# Substitutions in a nanobody designed against thioredoxin-dependent peroxiredoxin

The target is thioredoxin-dependent peroxiredoxin.

Target sequence: MPDTLTETGQTAPDFTLPRDDGAPVTLSAQRPAPVVLYFYPKDDTSGCTKEAIAFSGLLAEFEAAGARVFGISKDSLAKHGKFRSKHELSVPLLSDEDGDVCERYGVWVEKSMYGKRFMGIERATVLIDGTGRIARIWRKVKVPGHAEEVLEAVRAL

Starting nanobody, numbered sequentially along the chain: EVQLVESGGGLVQPGGSLTLSCAASGFTFDDVDTAWYRQAPGKKRELVAGISSDGDEFYMDSVKGRFTISRDNAKNSVYLQMNSLRAEDTAVYYCATRNPKNLFSYDGDENPLWGQGTLVTVSS

A model of the two together, with the target as the first chain:
């Protein structure tokens, strides 16, 4: 496994990923702003759509608290663009299609369904503080109420 | 009344395409995993492809690259797009769902709901 760097208190792995509606995003360039990274399995599915809408609906409050929010999946930029347009999303979306960020954050995991094993993204959220250290990790996220919980955690930094 | 209804089967030539649909009534696909199975004459029913409530997709090797599973929650339907069809794809195709709390385990579970099936025949 790539690392133990996805523990609280550790420096979050740095990366640069393409963004569907803007310039590529480098994590370390966001300092001293806190950063919320939410990892989700796939564009335009029920849970992922509800999650993206929830973060979009609170985006102004995250920004007022000084934080940046990014959604990450392995979908292409073209798919992110369609997803954004279809649901009028405002949260920035980053593509790990050609990257290894999901792997380095430990959220690219083996799943099993109908006796078939396959790799996929675990729904997870990582809060990174203004010094670039992981302040909190949510794993196996259940979407109802989650974006609100993350906002509360940002405000408590 | 809880049921699944498959549609879209028919006769097609090798190399052709079909789209199968699975519509749910009495429940929603939002929180359940769904799979397509098929059964050729004289064979056991076999898994073809699946889609989780979170949108993870998988495909058995025999159909990977040719078939695409998808879900449209607004229409409460799951689809199987079948391209580059071959004679060995001839079968009755069924959709099936499972209880959402069993997303990562199939041990001991019954398949609680099947559709009636839709026949796909690939022949010259």
């Amino acid at each position: 496994m790539p690392d133990t760097l996805t523990e609280t208190g550790q420096t979050a792995p740095d990366f640069t990923l393409p963004r569907d509606d803007g310039a590529p995003v480098t994590l370390s360039a966001q300092r001293p702003a806190p950063v919320v990274l939410y990892f989700y399995p796939k564009d335009d599915t029920s849970g992922c759509t509800k999650e993206a809408i929830a973060f979009s609906g609170l985006l102004a409050e995250f920004e007022a608290a000084g934080a940046r929010v990014f959604g990450i999946s392995k979908d292409s930029l073209a798919k992110h663009g369609k997803f954004r347009s279809k649901h009028e999303l405002s949260v920035p979306l980053l593509s790990d299609e050609d990257g290894d960020v999901c792997e380095r954050y430990g959220v690219w995991v083996e799943k099993s369904m109908y006796g078939k094993r396959f790799m996929g993204i675990e729904r997870a959220t990582v809060l990174i503080d203004g010094t670039g250290r992981i302040a909190r990790i949510w794993r196996k996220v259940k979407v109802p109420g989650h974006a609100e919980e993350v906002l509360e955690a940002v405000r408590a930094l | 009344e809880v049921q699944l209804v498959e549609s879209g089967g028919g006769l097609v030539q090798p190399g052709g395409s079909l789209t199968l649909s699975c519509a749910a009534s009495g429940f929603t696909f939002d929180d359940v995993d769904t799979a397509w199975y098929r059964q050729a004459p004289g064979k056991k029913r076999e898994l073809v492809a699946g889609i989780s409530s979170d949108g993870d997709e998988f495909y058995m090797d025999s159909v990977k690259g040719r078939f695409t599973i998808s879900r449209d929650n607004a229409k409460n339907s799951v689809y199987l797009q079948m391209n580059s069809l071959r004679a060995e794809d001839t079968a009755v195709y069924y959709c099936a769902t499972r209880n959402p709390k069993n997303l990562f385990s199939y041990d001991g579970d019954e398949n609680p709901l099947w559709g009636q099936g839709t026949l796909v025949t690939v022949s010259s």

All structures and binding outcomes here are computed predictions, not measurements.

## Trial 1: D54S

Binder D54, in CDR2, touches target P41, makes a backbone hydrogen bond with T45 and forms a salt bridge with R123. With D54S introduced, predicted affinity falls. The variant cannot be placed reliably on the target, but the lost charge is a plausible cause.

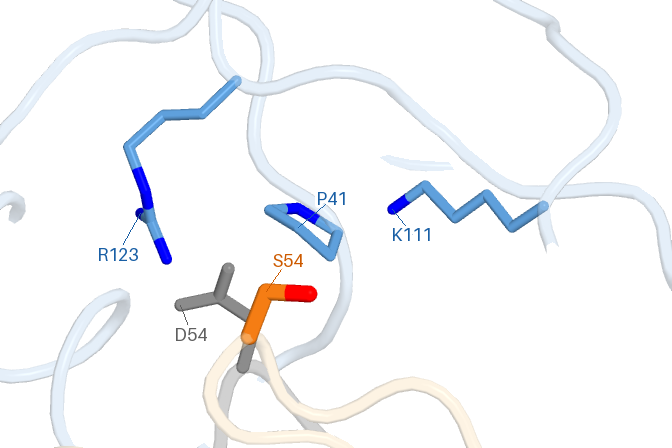
D54S near target P41, K111 and R123, with the old side chain gray, the new one orange and target residues blue. Each close-up shows one of several predicted models, with close polar atoms joined by dashes; some don't hold up in repeat predictions, and the text doesn't count them.

## Trial 2: D56Y/D107E

Binder D56, in CDR2, pairs with target K111 and touches F118, while D107, in CDR3, has no persistent target contact. The expectation is that D56Y/D107E strengthens binding, and it becomes the incumbent.

Y56 hydrogen-bonds to the backbone of target P41 and I121 and lies against P41, K42, K111, F118 and G120. Binder D54 trades its bonds with T45 and R123 for a salt bridge with K111, and binder E57 loses its salt bridge with K42. Since E107 also lacks lasting contacts, tyrosine may explain the gain, although this trial does not separate the substitutions.

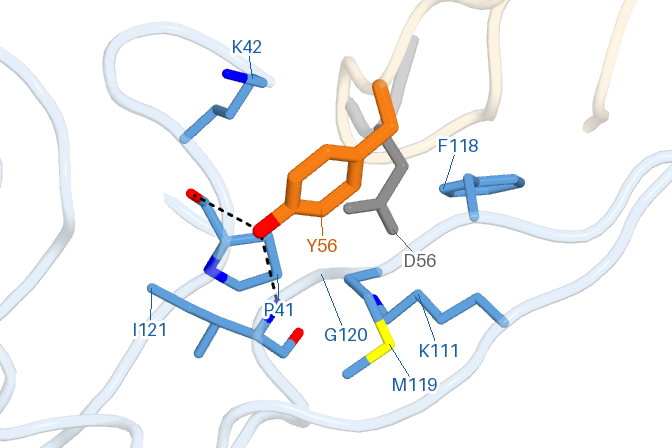
D56Y among target P41, K42, K111, F118, G120 and I121.

## Trial 3: D54E

D54E lengthens the binder side chain that now touches target P41 and pairs with K111. Benchmarked against the incumbent, the variant ranks about equally for predicted binding and is not retained. E54 keeps the same contacts, suggesting that either acidic side chain can reach the lysine.

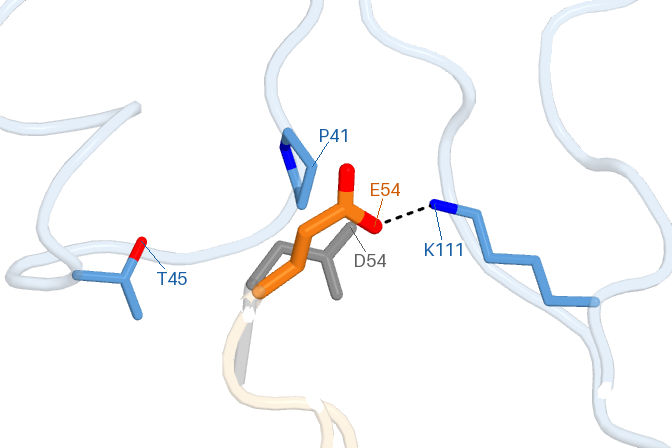
D54E beside target P41, T45 and K111.

## Trial 4: Y56Q

Y56Q puts an amide in place of the binder ring lying among target P41, K42, K111, F118 and G120. The model suggests that this greatly hinders recognition of the target. No dependable binding geometry emerges. Glutamine can form hydrogen bonds, but probably lacks the reach and broad surface of tyrosine.

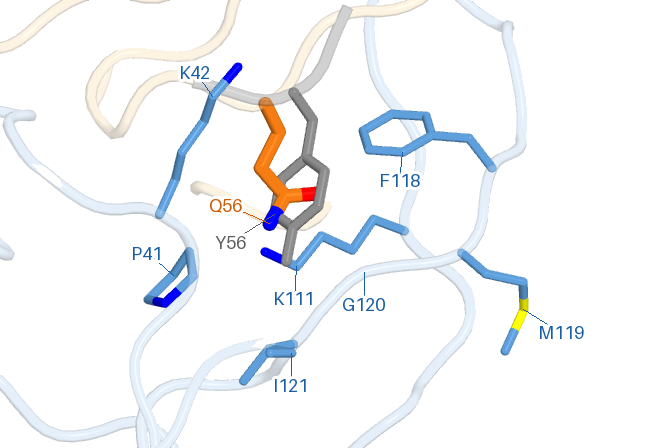
Y56Q with target P41, K42, F118 and I121.

## Trial 5: Y56I

Y56I replaces the same binder tyrosine, hydrogen-bonded to the backbone of target P41 and I121, with a branched hydrocarbon. If tested, it is expected to come out far behind the incumbent. Its placement is uncertain, and hydrophobicity alone seems insufficient here.

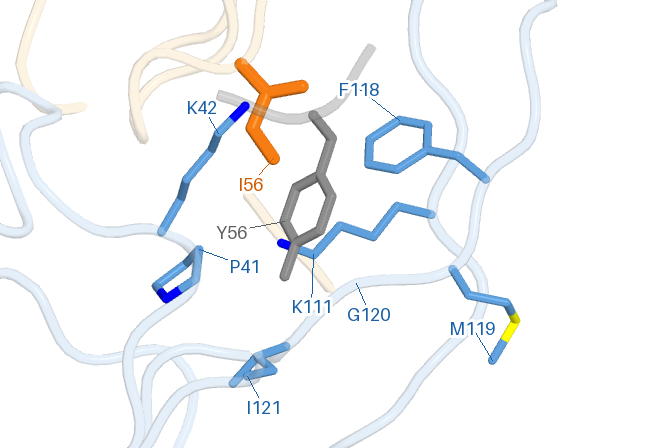
Y56I with target P41, F118, G120 and I121.

## Trial 6: F58L

Binder F58, in CDR2, rests against target M113, Y114 and K116. The F58L variant is predicted to bind better and is kept as the incumbent.

L58 contacts target M113, K116 and F118. Binder T34 gains a backbone hydrogen bond with Y114, while binder M60 loses contact with K116. Leucine preserves the nonpolar character with less bulk, which may let this stretch of the target settle more comfortably against the nanobody.

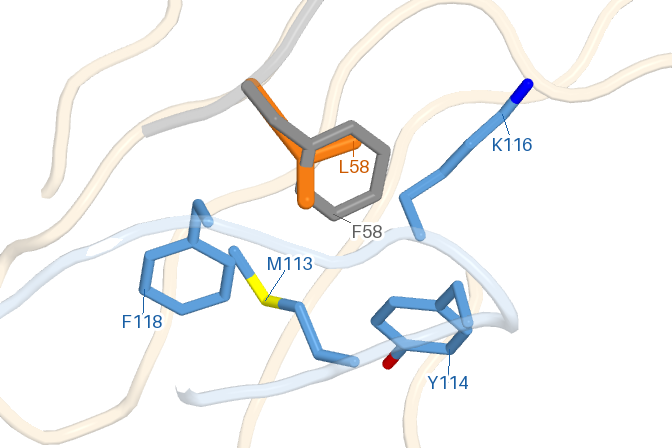
F58L against target M113, Y114, K116 and F118.

## Trial 7: T34M

Binder T34, in CDR1, makes the newly acquired backbone hydrogen bond with target Y114. With T34M introduced, computed affinity rises, and the variant becomes the incumbent. M34 only grazes Y114, so the contacts do not explain the improvement.

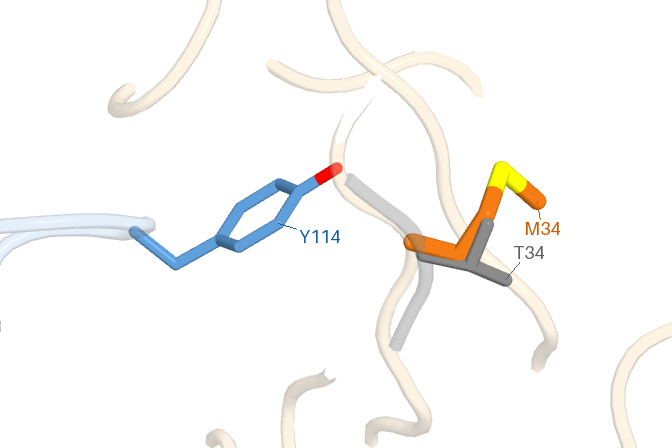
T34M beside target Y114.

## Trial 8: S52E

Binder S52, in CDR2, sits against target M113. The prediction is that S52E weakens binding sharply. The complex is too uncertain to assign contacts, but a longer, charged side chain probably fits poorly beside the nonpolar methionine.

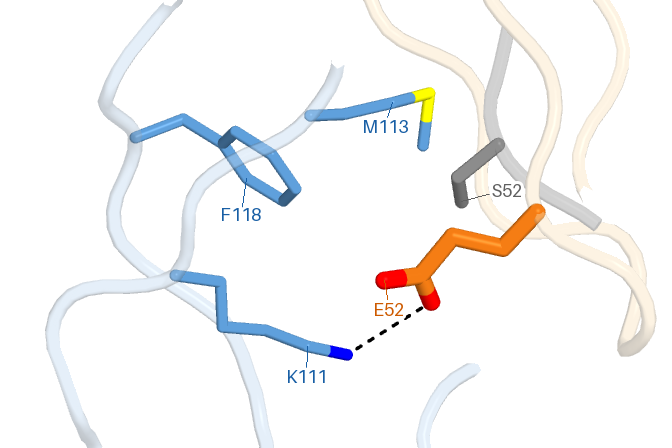
S52E near target K111, M113 and F118.

## Trial 9: A35I/L58Q

Binder A35, in CDR1, touches target Y114, and binder L58 meets M113, K116 and F118. Compared with the incumbent, A35I/L58Q ranks far lower for predicted binding.

Both new residues keep those partners, while contact with target Y114 is gained by binder R98 and lost by binder Y37. Isoleucine may crowd Y114, and glutamine brings polarity to a largely nonpolar patch, but neither can be blamed individually.

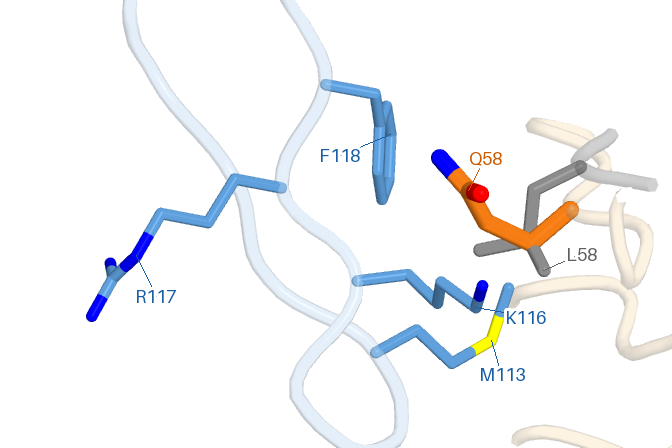
L58Q against target M113, K116, R117 and F118.

## Trial 10: I51F/Y56F

Binder I51, in CDR2, makes marginal contact with target M113, and binder Y56 hydrogen-bonds to the backbone of P41 and I121. Modelling suggests that I51F/Y56F severely impairs recognition.

F56 still touches target P41 and F118 but loses the hydrogen bonds and the contacts with K42 and G120. F51 remains peripheral, and binder G55 gains a backbone hydrogen bond with K42. The missing tyrosine hydroxyl is a likely cause, though added bulk at position 51 could also contribute.

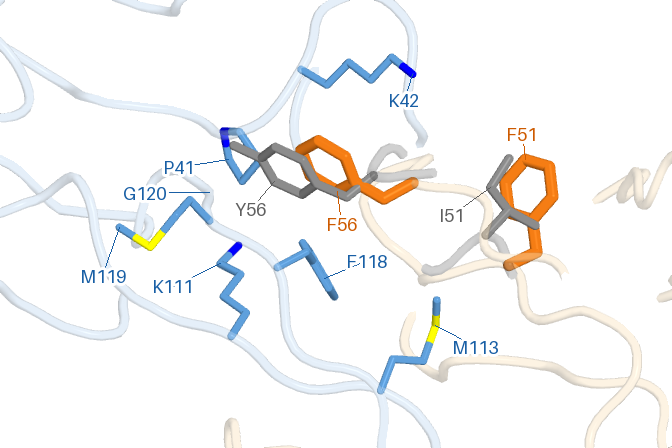
I51F/Y56F with target P41, K42, M113, F118 and G120.

## Trial 11: Y56S

Y56S keeps a hydroxyl but removes the binder ring that contacts target P41, K42, F118 and G120. In a test, it would be expected to finish well behind the incumbent.

S56 hydrogen-bonds to target K111 and touches F118, and binder M60 regains contact with K116. Serine appears too short to reach the backbone groups that tyrosine engages, so the position of the hydroxyl probably matters as much as its presence.

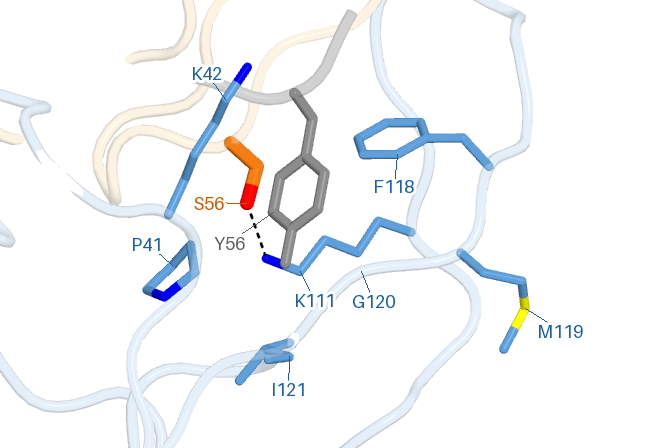
Y56S among target P41, K111, F118 and I121.

## Trial 12: D54G

D54G removes the binder side chain that touches target P41 and forms a salt bridge with K111. The variant is predicted to bind much worse and is dropped.

G54 only brushes target P41, K42 and T45. A new salt bridge from binder D30 to target K50 and a contact from binder N73 to target S46 do not compensate. Together with the serine and glutamate variants, this points to a preference for negative charge at position 54.

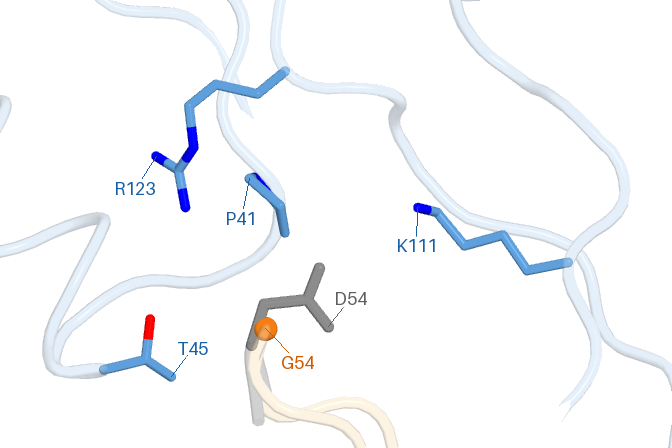
D54G near target P41, T45, K111 and R123.

## Trial 13: A35F/S52M

Binder A35 and S52 are small residues touching target Y114 and M113, respectively. With A35F/S52M introduced, modelled affinity falls steeply. No trustworthy arrangement of the complex is found. Either enlargement, or both, could obstruct the approach of these adjacent target residues.

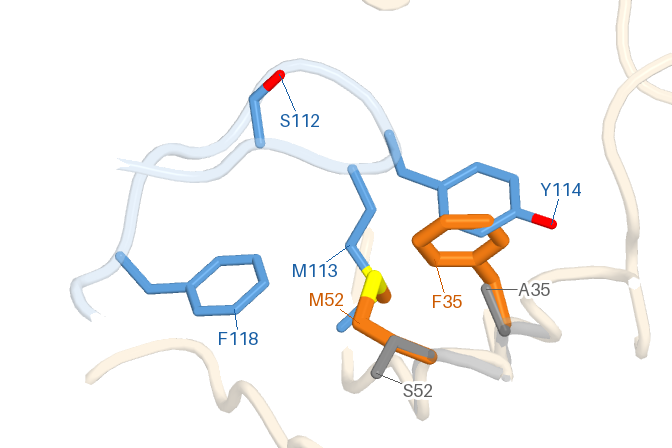
A35F/S52M laid onto the incumbent's pose, with target S112, M113, Y114 and F118.

## Trial 14: Y56Q/D109M

Binder Y56 bonds to the target backbone at P41 and I121, while binder D109, in CDR3, touches Y114. Y56Q/D109M is expected to weaken binding greatly. Its contacts cannot be assigned with confidence. Y56Q alone is strongly unfavorable in trial 4 and could account for this result, leaving the effect of D109M unknown.

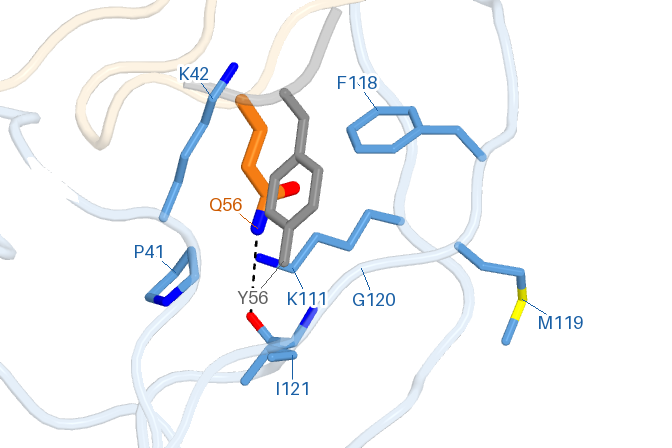
Y56Q among target P41, K42, F118, G120 and I121.

## Trial 15: A35M

A35M replaces the binder methyl group that meets target Y114 with a long, flexible side chain. Set against the incumbent, the variant ranks much lower for computed binding.

M35 still touches Y114, but binder D33 loses its backbone hydrogen bond with that residue, and binder L47 loses contact with it. Binder D30 gains a hydrogen bond to target S46. The extra bulk probably shifts Y114 away from its other partners.

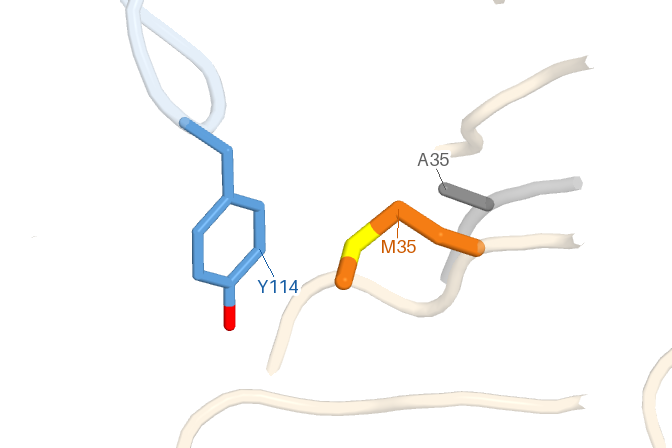
A35M beside target Y114.

## Trial 16: A35D

A35D places a carboxylate where the binder's alanine touches target Y114. The variant is predicted to bind far worse and is discarded. Its binding mode is unresolved, but burying a larger, charged group against an aromatic ring is likely to be costly.

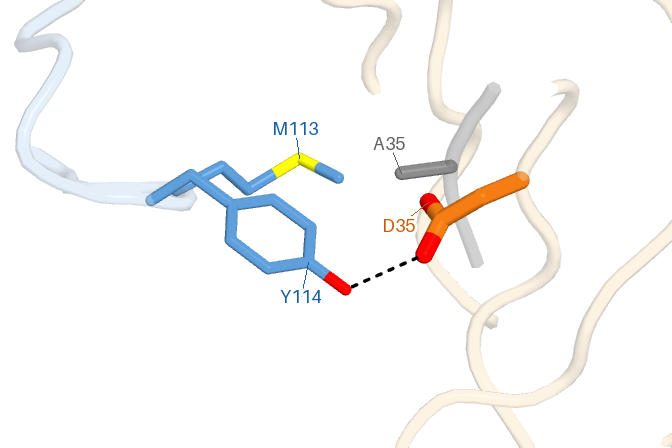
A35D near target M113 and Y114.

## Final design and target preferences

The best design is the incumbent from trial 7, carrying T34M/D56Y/F58L/D107E. Its predicted binding is far better than that of the starting nanobody, and confidence in its modelled interface is moderate.

Final sequence: EVQLVESGGGLVQPGGSLTLSCAASGFTFDDVDMAWYRQAPGKKRELVAGISSDGYELYMDSVKGRFTISRDNAKNSVYLQMNSLRAEDTAVYYCATRNPKNLFSYEGDENPLWGQGTLVTVSS

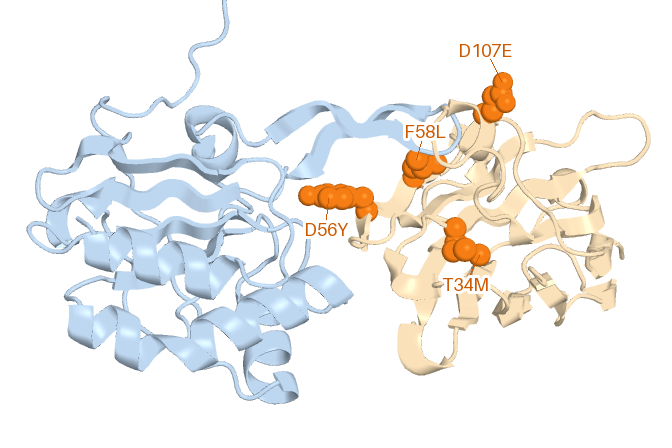
The final complex, with the target pale blue, the binder pale orange and the T34M/D56Y/F58L/D107E side chains as orange spheres.

The predictions favor tyrosine at binder position 56, where it lies against target P41, K42, F118 and G120 and hydrogen-bonds to the backbone of P41 and I121. They favor aspartate or glutamate at 54, paired with target K111, and leucine over phenylalanine at 58, against target M113, K116 and F118. Methionine is preferred to threonine at 34 for reasons the contacts leave open, and E107 has no demonstrated role of its own.

Target M113 and Y114 appear to need room. Small binder residues S52 and A35 accommodate them, while binder D33, R98, D109 and the framework residues Y37 and L47 surround Y114. On these predictions, a design should avoid bulk or negative charge at 35 and 52, loss of the acid at 54, and replacement of the tyrosine at 56.